Target, a transposase IS200-like domain-containing protein: MEFKRLSNCVYHCEYHLVLVSKYRRKIFNEGIFAYFEIKLNEIRKHYPLIECKTVNHDKDHVHFLISVPPTMSVGSAVRIIKSNTARALKQKFPFLKELYWGTDGIWSDGYFATTVGINEQMIKQYIEQQGQEDTGQAKLALG

Starting design, a 72-residue minibinder: QARLSREARQAVRDLYAAFRRADGDDDDDDDDDLLQFLLELVERLRQKQGGVFAAVYNDDGEPIGVFFPAPQ

Predicted complex (target, then binder):
């Protein structure tokens, strides 16, 4: 049976994302975080189905909620966020160019993503990942 | 408050270990503020929802797994 995407079900799918600065460098103060938040919110101008809500930070990591469309994996959204925010922060703050000279971006590899229990939406995301990438290992934990 | 299962905590530790390797951080402790933050975040979410927990992704966008077994 073909799986069909239900757009109404997915616009409420929320993930808590945690991104960590590369090398755990303590780069975030209030000013840098404020600019990061501005650039994070500007992503909607080019990707209107990526919504980010409630942003928090510490010196070496940021925590935010993200809502992604059913046609996009969380990984694709994270890649967009990482590349756009890293570019913007390095352009705005020259010391970040120096600190991360010779590396791609400002973010550590990998990311933590967790969701609040919308089982139907997670199942759909898992099924879409299986069909698109054929990587096959992920299993939903059902409580 | 209920604590995370052993398998769910291991999944969070695996993600934490990936951050440590990417960081080159030589701080050796289970008391790292980032690890404690991640554990508490997942615990808080589990308490709000009785059900499915996190997917862990690598930077290629591949889902690595979700490991939150049923409570005993």
């Amino acid at each position: 049976m073909e799986f069909k995407r239900l757009s109404n079900c997915v616009y409420h799918c929320e993930y808590h994302l945690v991104l960590v600065s590369k090398y755990r460098r303590k780069i975030f103060n209030e000013g840098i975080f404020a600019y990061f938040e501005i650039k994070l919110n500007e992503i909607r101008k080019h990707y209107p189905l990526i919504e980010c809500k409630t942003v928090n930070h510490d010196k070496d990591h940021v925590h935010f909620l993200i809502s992604v469309p059913p046609t996009m994996s969380v990984g694709s959204a994270v890649r967009i966020i990482k590349s756009n925010t890293a570019r913007a922060l390095k352009q705005k703050f020259p010391f970040l160019k120096e600190l991360y000279w010779g590396t791609d971006g400002i973010w550590s590899d990998g990311y933590f993503a967790t969701t609040v229990g919308i089982n139907e939406q997670m199942i759909k995301q898992y099924i879409e990942q299986q069909g698109q990438e054929d990587t096959g290992q992920a299993k939903l934990a059902l409580g | 408050q209920a604590r995370l299962s052993r398998e769910a905590r291991q999944a969070v530790r695996d993600l934490y270990a990936a951050f440590r390797r990417a960081d080159g951080d030589d701080d050796d402790d289970d008391d790292d503020d980032l690890l404690q933050f991640l554990l508490e975040l997942v615990e808080r979410l589990r308490q709000k929802q009785g059900g499915v927990f996190a997917a862990v992704y690598n930077d290629d966008g591949e889902p690595i797994g979700v490991f939150f077994p049923a409570p005993q």

The site lies on the target's β-strands. The binder's first two helices cover a patch that includes target V18, V20, H61, H63 and F112, with R24 at its rim, while the binder's first strand runs beside target Y111 and A113. Every structure and outcome here is a prediction, and none rests on a binding measurement.

Round 1 makes the change Y57→V in the binder's first strand, where the tyrosine rests on target Y111 and A113. By the model, the variant is far more likely to bind, and it becomes the current lead. The pose shifts, and V57 both touches Y111 and hydrogen-bonds to it, backbone to backbone, although binder D59 loses its salt bridge to target K82. A compact, β-branched residue probably helps the two strands pair.

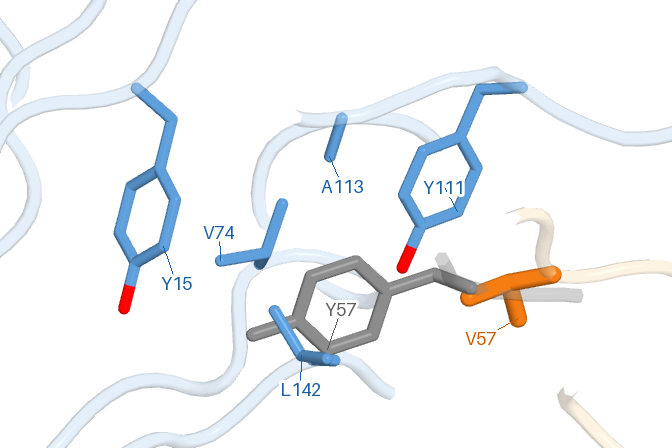
Y57→V near target Y111 and A113, with the old side chain gray, the new one orange and target residues blue. Dashes in these pictures mark polar contacts in a single prediction; the text goes by what most predictions agree on, which may be fewer bonds.

Round 2 combines D23→Q, G50→R and V56→I. Binder D23, in the first helix, hydrogen-bonds to target S108, loop residue G50 grazes target E120, and strand residue V56 sits on target F112. The model rates this design far less likely to bind and cannot place it with confidence. Each replacement is larger, so crowding is plausible, but no single change can be blamed.

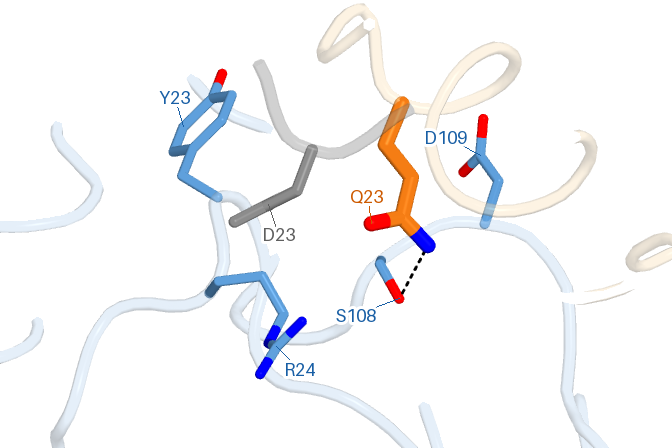
D23→Q with target Y23, R24, S108 and D109.

Round 3 tests F19→H in the binder's first helix, where the phenylalanine lies against target V20, Y111 and F112. Binding becomes far less likely in the model, and no reliable pose emerges. Histidine's smaller, polar ring is probably a poor substitute among these hydrophobic neighbours.

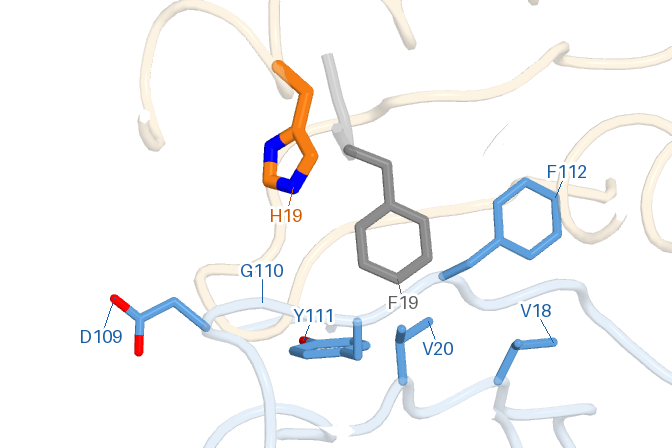
F19→H, laid onto the earlier pose, near target V20, Y111 and F112.

Round 4 pairs F19→Y, at that same hydrophobic contact, with V57→I, where the binder's valine pairs with target Y111. The result is far less likely to bind, by the model, and its placement is uncertain. An added hydroxyl and an added carbon are modest alterations, so at least one of these positions may be a close fit.

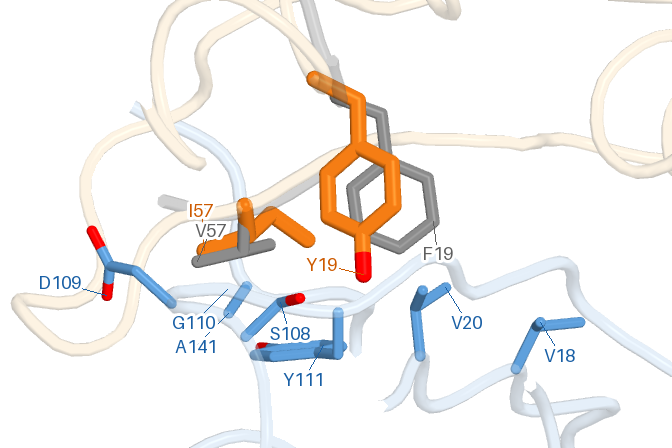
F19→Y and V57→I near target V20, S108 and Y111.

Round 5 brings G51→D, A55→Q and V57→P. The binder's loop glycine skims target I118, while A55 and V57 make backbone hydrogen bonds to target A113 and Y111. Predicted binding is far less likely, with no dependable pose. Proline is a natural suspect, since it lacks the backbone NH used in strand pairing, but it is not tested alone.

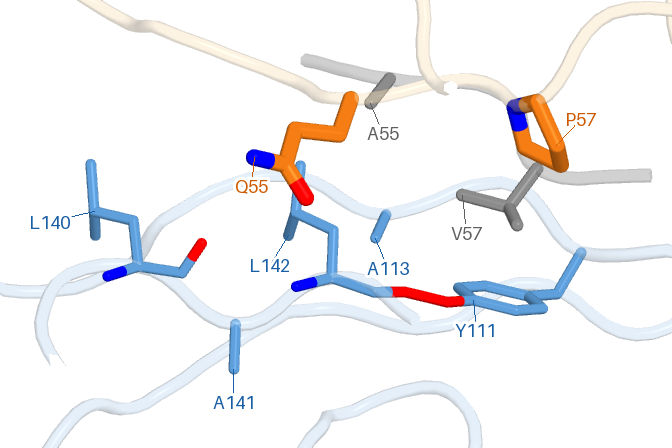
A55→Q and V57→P, laid onto the earlier pose, beside target Y111 and A113.

Round 6 makes D23→N and F68→I. Binder D23 hydrogen-bonds to target S108, and F68, in the second strand, has no lasting contact with the target. The model finds this variant more likely to bind, and both changes pass into the current lead. N23 hydrogen-bonds to the backbone of target D109, binder D59 gains a backbone hydrogen bond to that residue, and binder F19 trades target Y111 for S108. A neutral amide may suit the acidic D109 better than a carboxylate does. I68 also stays clear of the target, though it could contribute through the fold.

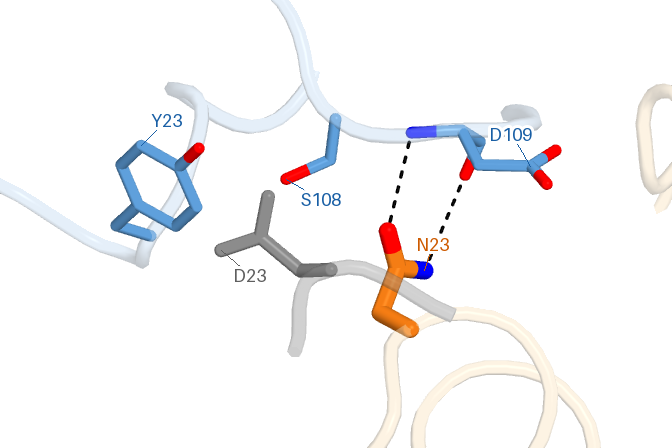
D23→N beside target Y23, S108 and D109.

Round 7 tries F19→H on this new background, where the binder's phenylalanine touches target V20, S108 and F112. The design is far less likely to bind, according to the model. H19 keeps V20 and F112 and hydrogen-bonds to S108 and the D109 backbone, while binder L45 loses target V116. The new polar bonds apparently do not repay the loss of a hydrophobic ring.

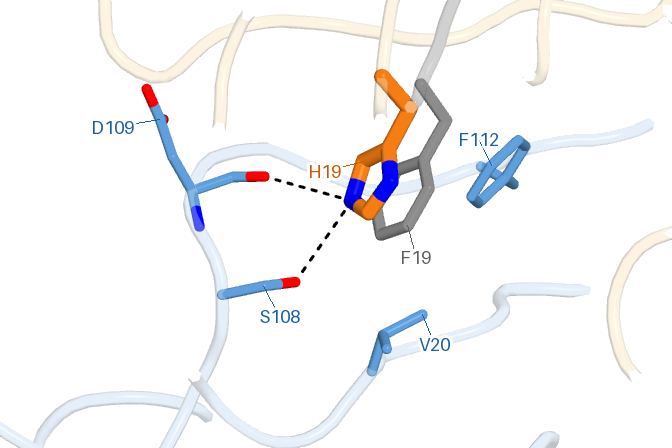
F19→H among target V20, S108, D109 and F112.

Round 8 introduces R46→Q, V57→Y and N58→D. Binder R46, in the second helix, has no persistent target contact, V57 pairs with target Y111, and loop residue N58 brushes target D109 and G110. By the model, binding is far less likely. Y57 keeps the backbone bond and reaches target A113, but binder D59 loses its backbone bond to D109. Tyrosine's return may be costly, as round 1 suggests, and so may another acid near D109.

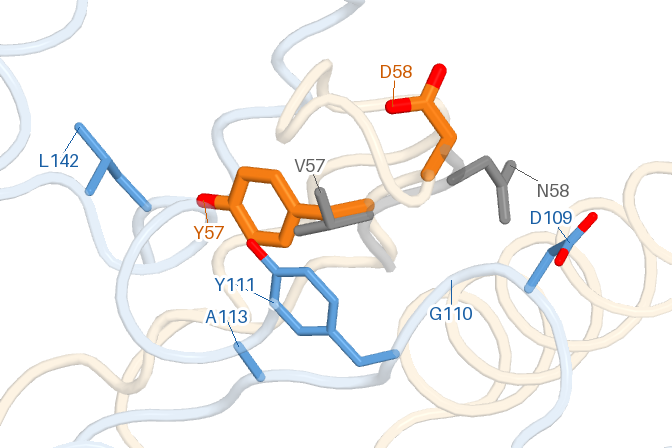
V57→Y and N58→D with target D109, G110, Y111 and A113.

Round 9 takes G51→V, V57→Y and G65→E together. Binder G51 lightly touches target V116 and I118, V57 sits on target Y111, and G65, in the second strand, lightly touches target Q137 and A138. The model judges the variant far less likely to bind. The pose moves, V51 only grazes target T115, E65 finds no steady partner, and binder F67 leaves target E120 and I123. Tyrosine again accompanies a decline, though either lost glycine could matter too.

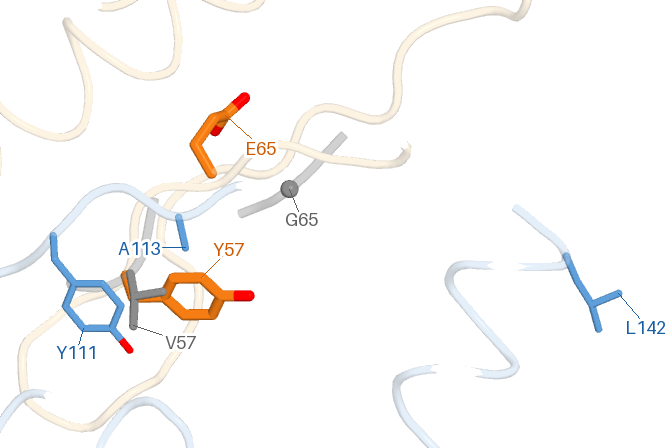
V57→Y and G65→E, with target Y111, A113 and L142 drawn.

Round 10 applies L41→I, G51→R and D59→S. Binder L41, in the second helix, rests on target H63, G51 skirts target V116 and I118, and loop residue D59 hydrogen-bonds to target D109 and the G110 backbone. This design is less likely to bind, by the model. In a shifted pose, I41 keeps H63, R51 skims target I123, and S59 bonds to D109 but not G110. Removing the like charge beside D109 is evidently not enough to carry this combination.

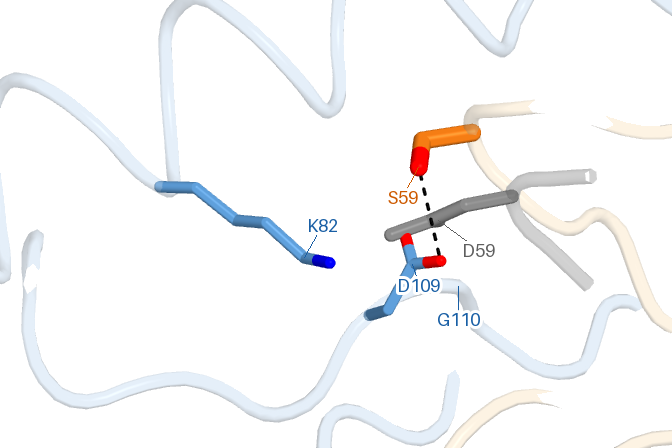
D59→S near target K82, D109 and G110.

Round 11 changes L15→V and Q49→R. Binder L15, in the first helix, just reaches target F112, and Q49, in the second, lies on target V116. The prediction is that binding is far less likely. V15 has no stable target contact, and R49 only brushes V116, G117 and I118. Looser packing at both places may explain the drop.

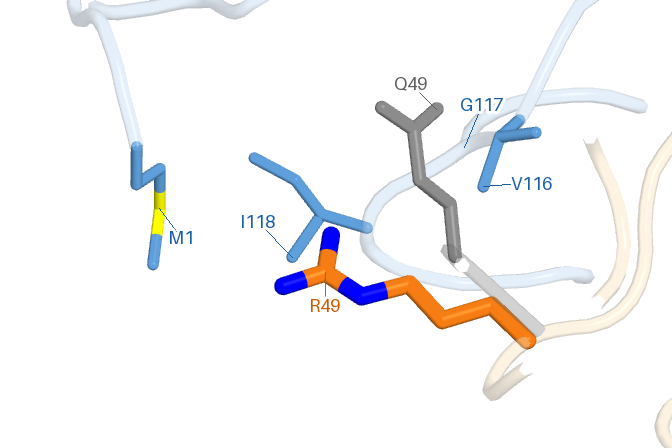
Q49→R near target V116, G117 and I118, with the old binder laid onto the new pose.

Round 12 groups D32→T, L45→M and V57→A. Binder loop residue D32 forms a salt bridge with target R24, L45 in the second helix covers target H16, T114 and V116, and V57 pairs with target Y111. The model makes this variant far less likely to bind. T32 loses the bridge, though binder D31 takes it up. M45 gives up T114, A57 retains its backbone bond, and binder F19 comes off target S108 and F112. Thinner hydrophobic packing is a possible cause.

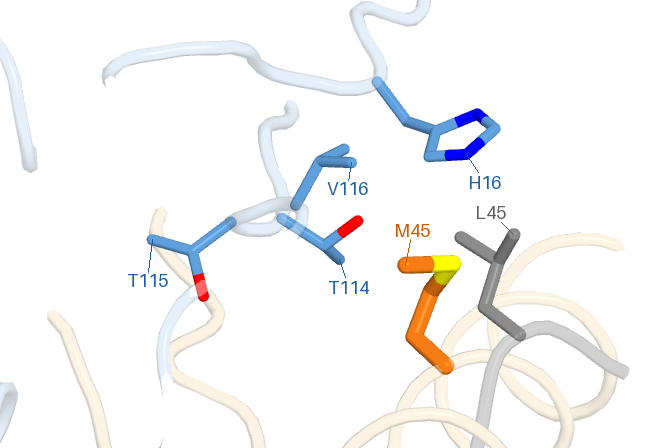
L45→M against target H16, T114 and V116.

Round 13 joins F19→H with F67→V. Binder F19 touches target V20, S108 and F112, and F67, in the second strand, lies against target N119, E120 and I123. Binding is far less likely by the model, which settles on no trustworthy pose. F19→H alone does comparable harm, so little can be concluded about position 67.

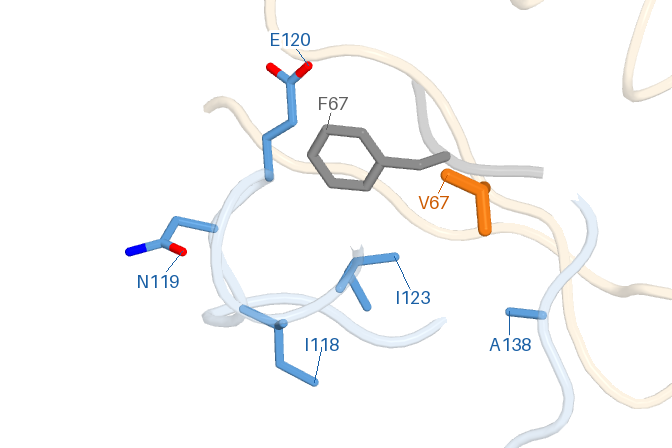
F67→V, laid onto the earlier pose, near target N119, E120 and I123.

Round 14 tests F53→L in the binder's first strand. The phenylalanine pairs its backbone with target T115 and sets its ring against target I123, A138 and L140. The variant is less likely to bind, in the model's estimate. L53 keeps the backbone bond but contacts target F3, T115 and I118 instead. The broad ring probably fills the space by I123 and L140 better.

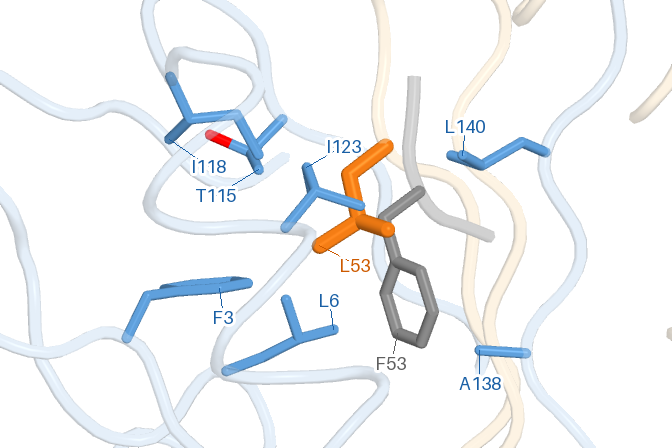
F53→L among target F3, T115, I118, I123 and L140.

Round 15 tests F37→M in the binder's second helix, where the ring lies on target V18, H61 and H63. By the model, this is less likely to bind. M37 keeps only V18, and binder L45 slips off target T114 and V116. A flexible chain seems to engage the two histidines less well than a ring.

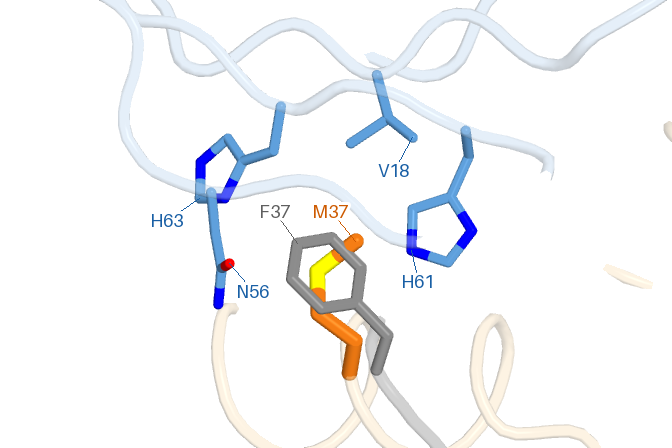
F37→M with target V18, H61 and H63.

Round 16 combines F37→H, Q49→E and G51→D. Binder F37 covers target V18, H61 and H63, Q49 touches target V116, and G51 brushes target V116 and I118. The model rates the design more likely to bind, and it becomes the current lead. H37 gives up V18 but packs against and hydrogen-bonds to both histidines, E49 stays on V116, and D51 forms a backbone bond with target G117. A polar ring plausibly suits the histidine pair, but the gain belongs to the three changes jointly.

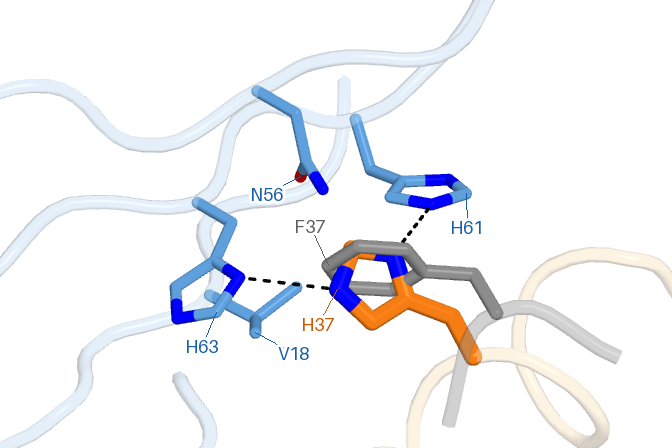
F37→H with target V18, N56, H61 and H63.

Round 17 makes A2→I near the binder's N-terminus, where the alanine has no regular target contact. The variant is far less likely to bind, by the model. I2 also stays off the target, yet binder F53 loses target L140 and binder F67 loses target I123. The contacts do not explain how this change has such an effect.

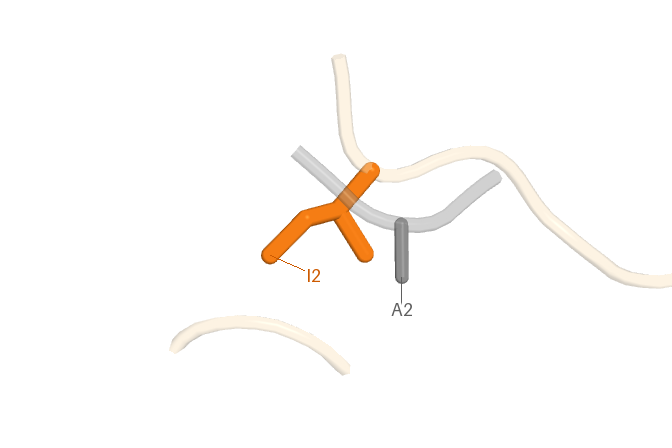
A2→I, with the old binder laid onto the new pose and no target residue near enough to draw.

Round 18 changes A54→Y and A55→I in the binder's first strand. A54 touches target T114, and A55 pairs its backbone with target A113. Predicted binding becomes far less likely. Y54 lies on A113 and T114, and I55 keeps the backbone bond and reaches target Y126, but the pose shifts and binder F53 and F67 lose target L140 and I123, respectively. The added bulk probably displaces useful packing nearby.

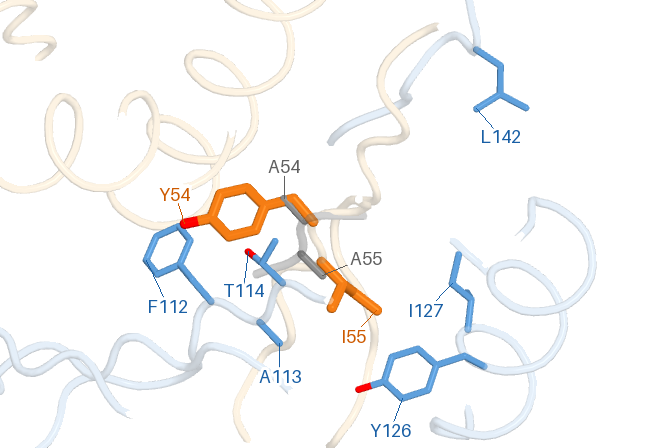
A54→Y and A55→I beside target A113, T114 and Y126.

Round 19 pairs L34→Y with V56→I. Binder L34, in the second helix, nestles among target V20, R24, H61 and F112, and V56 also touches F112. The model finds this design far less likely to bind and offers no convincing pose. Either larger side chain could overcrowd the space around F112.

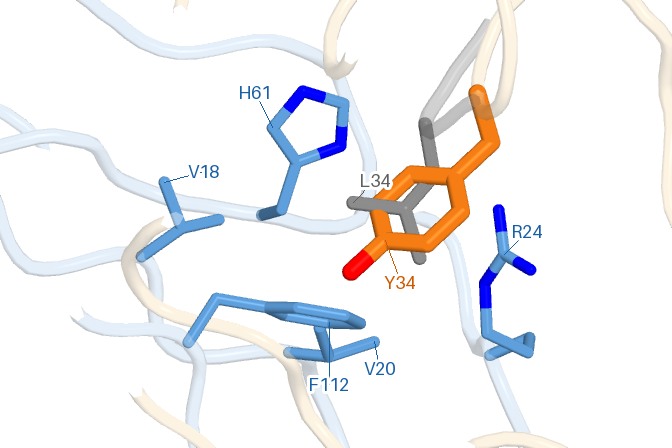
L34→Y, laid onto the earlier pose, among target V20, R24, H61 and F112.

The best design overall comes from round 16 and carries D23→N, F37→H, Q49→E, G51→D, Y57→V and F68→I. By the model, it is far more likely to bind than the start, and its interface is predicted with confidence.

Final design: QARLSREARQAVRDLYAAFRRANGDDDDDDDDDLLQHLLELVERLRQKEGDVFAAVVNDDGEPIGVFIPAPQ

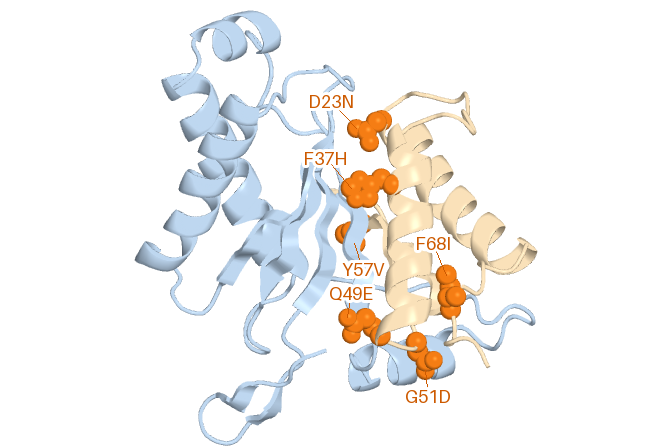
The final complex, with the target pale blue, the binder pale orange and side chains that differ from the start as orange spheres.

The predictions favor a binder strand that pairs through the backbones of F53, A55 and V57 with target T115, A113 and Y111. Valine is preferred to tyrosine at binder position 57, and phenylalanine to leucine at 53, where the ring meets target I123 and L140. Small residues at 54 and 55 appear to suit the fit. Hydrophobic binder residues F19, L34, L38 and V56 gather on target F112, while L41 and L45 cover target H16 and its neighbours.

Polar groups fit at particular spots: binder N23 by the target's D109 backbone, D32 opposite target R24, and a ring at 37 against target H61 and H63. The support for N23 and H37 comes only from combined changes. The predictions argue against histidine at binder position 19, methionine at 37 and isoleucine at 2, and, less certainly, against proline in the pairing strand or extra bulk at 34 and 54 to 56.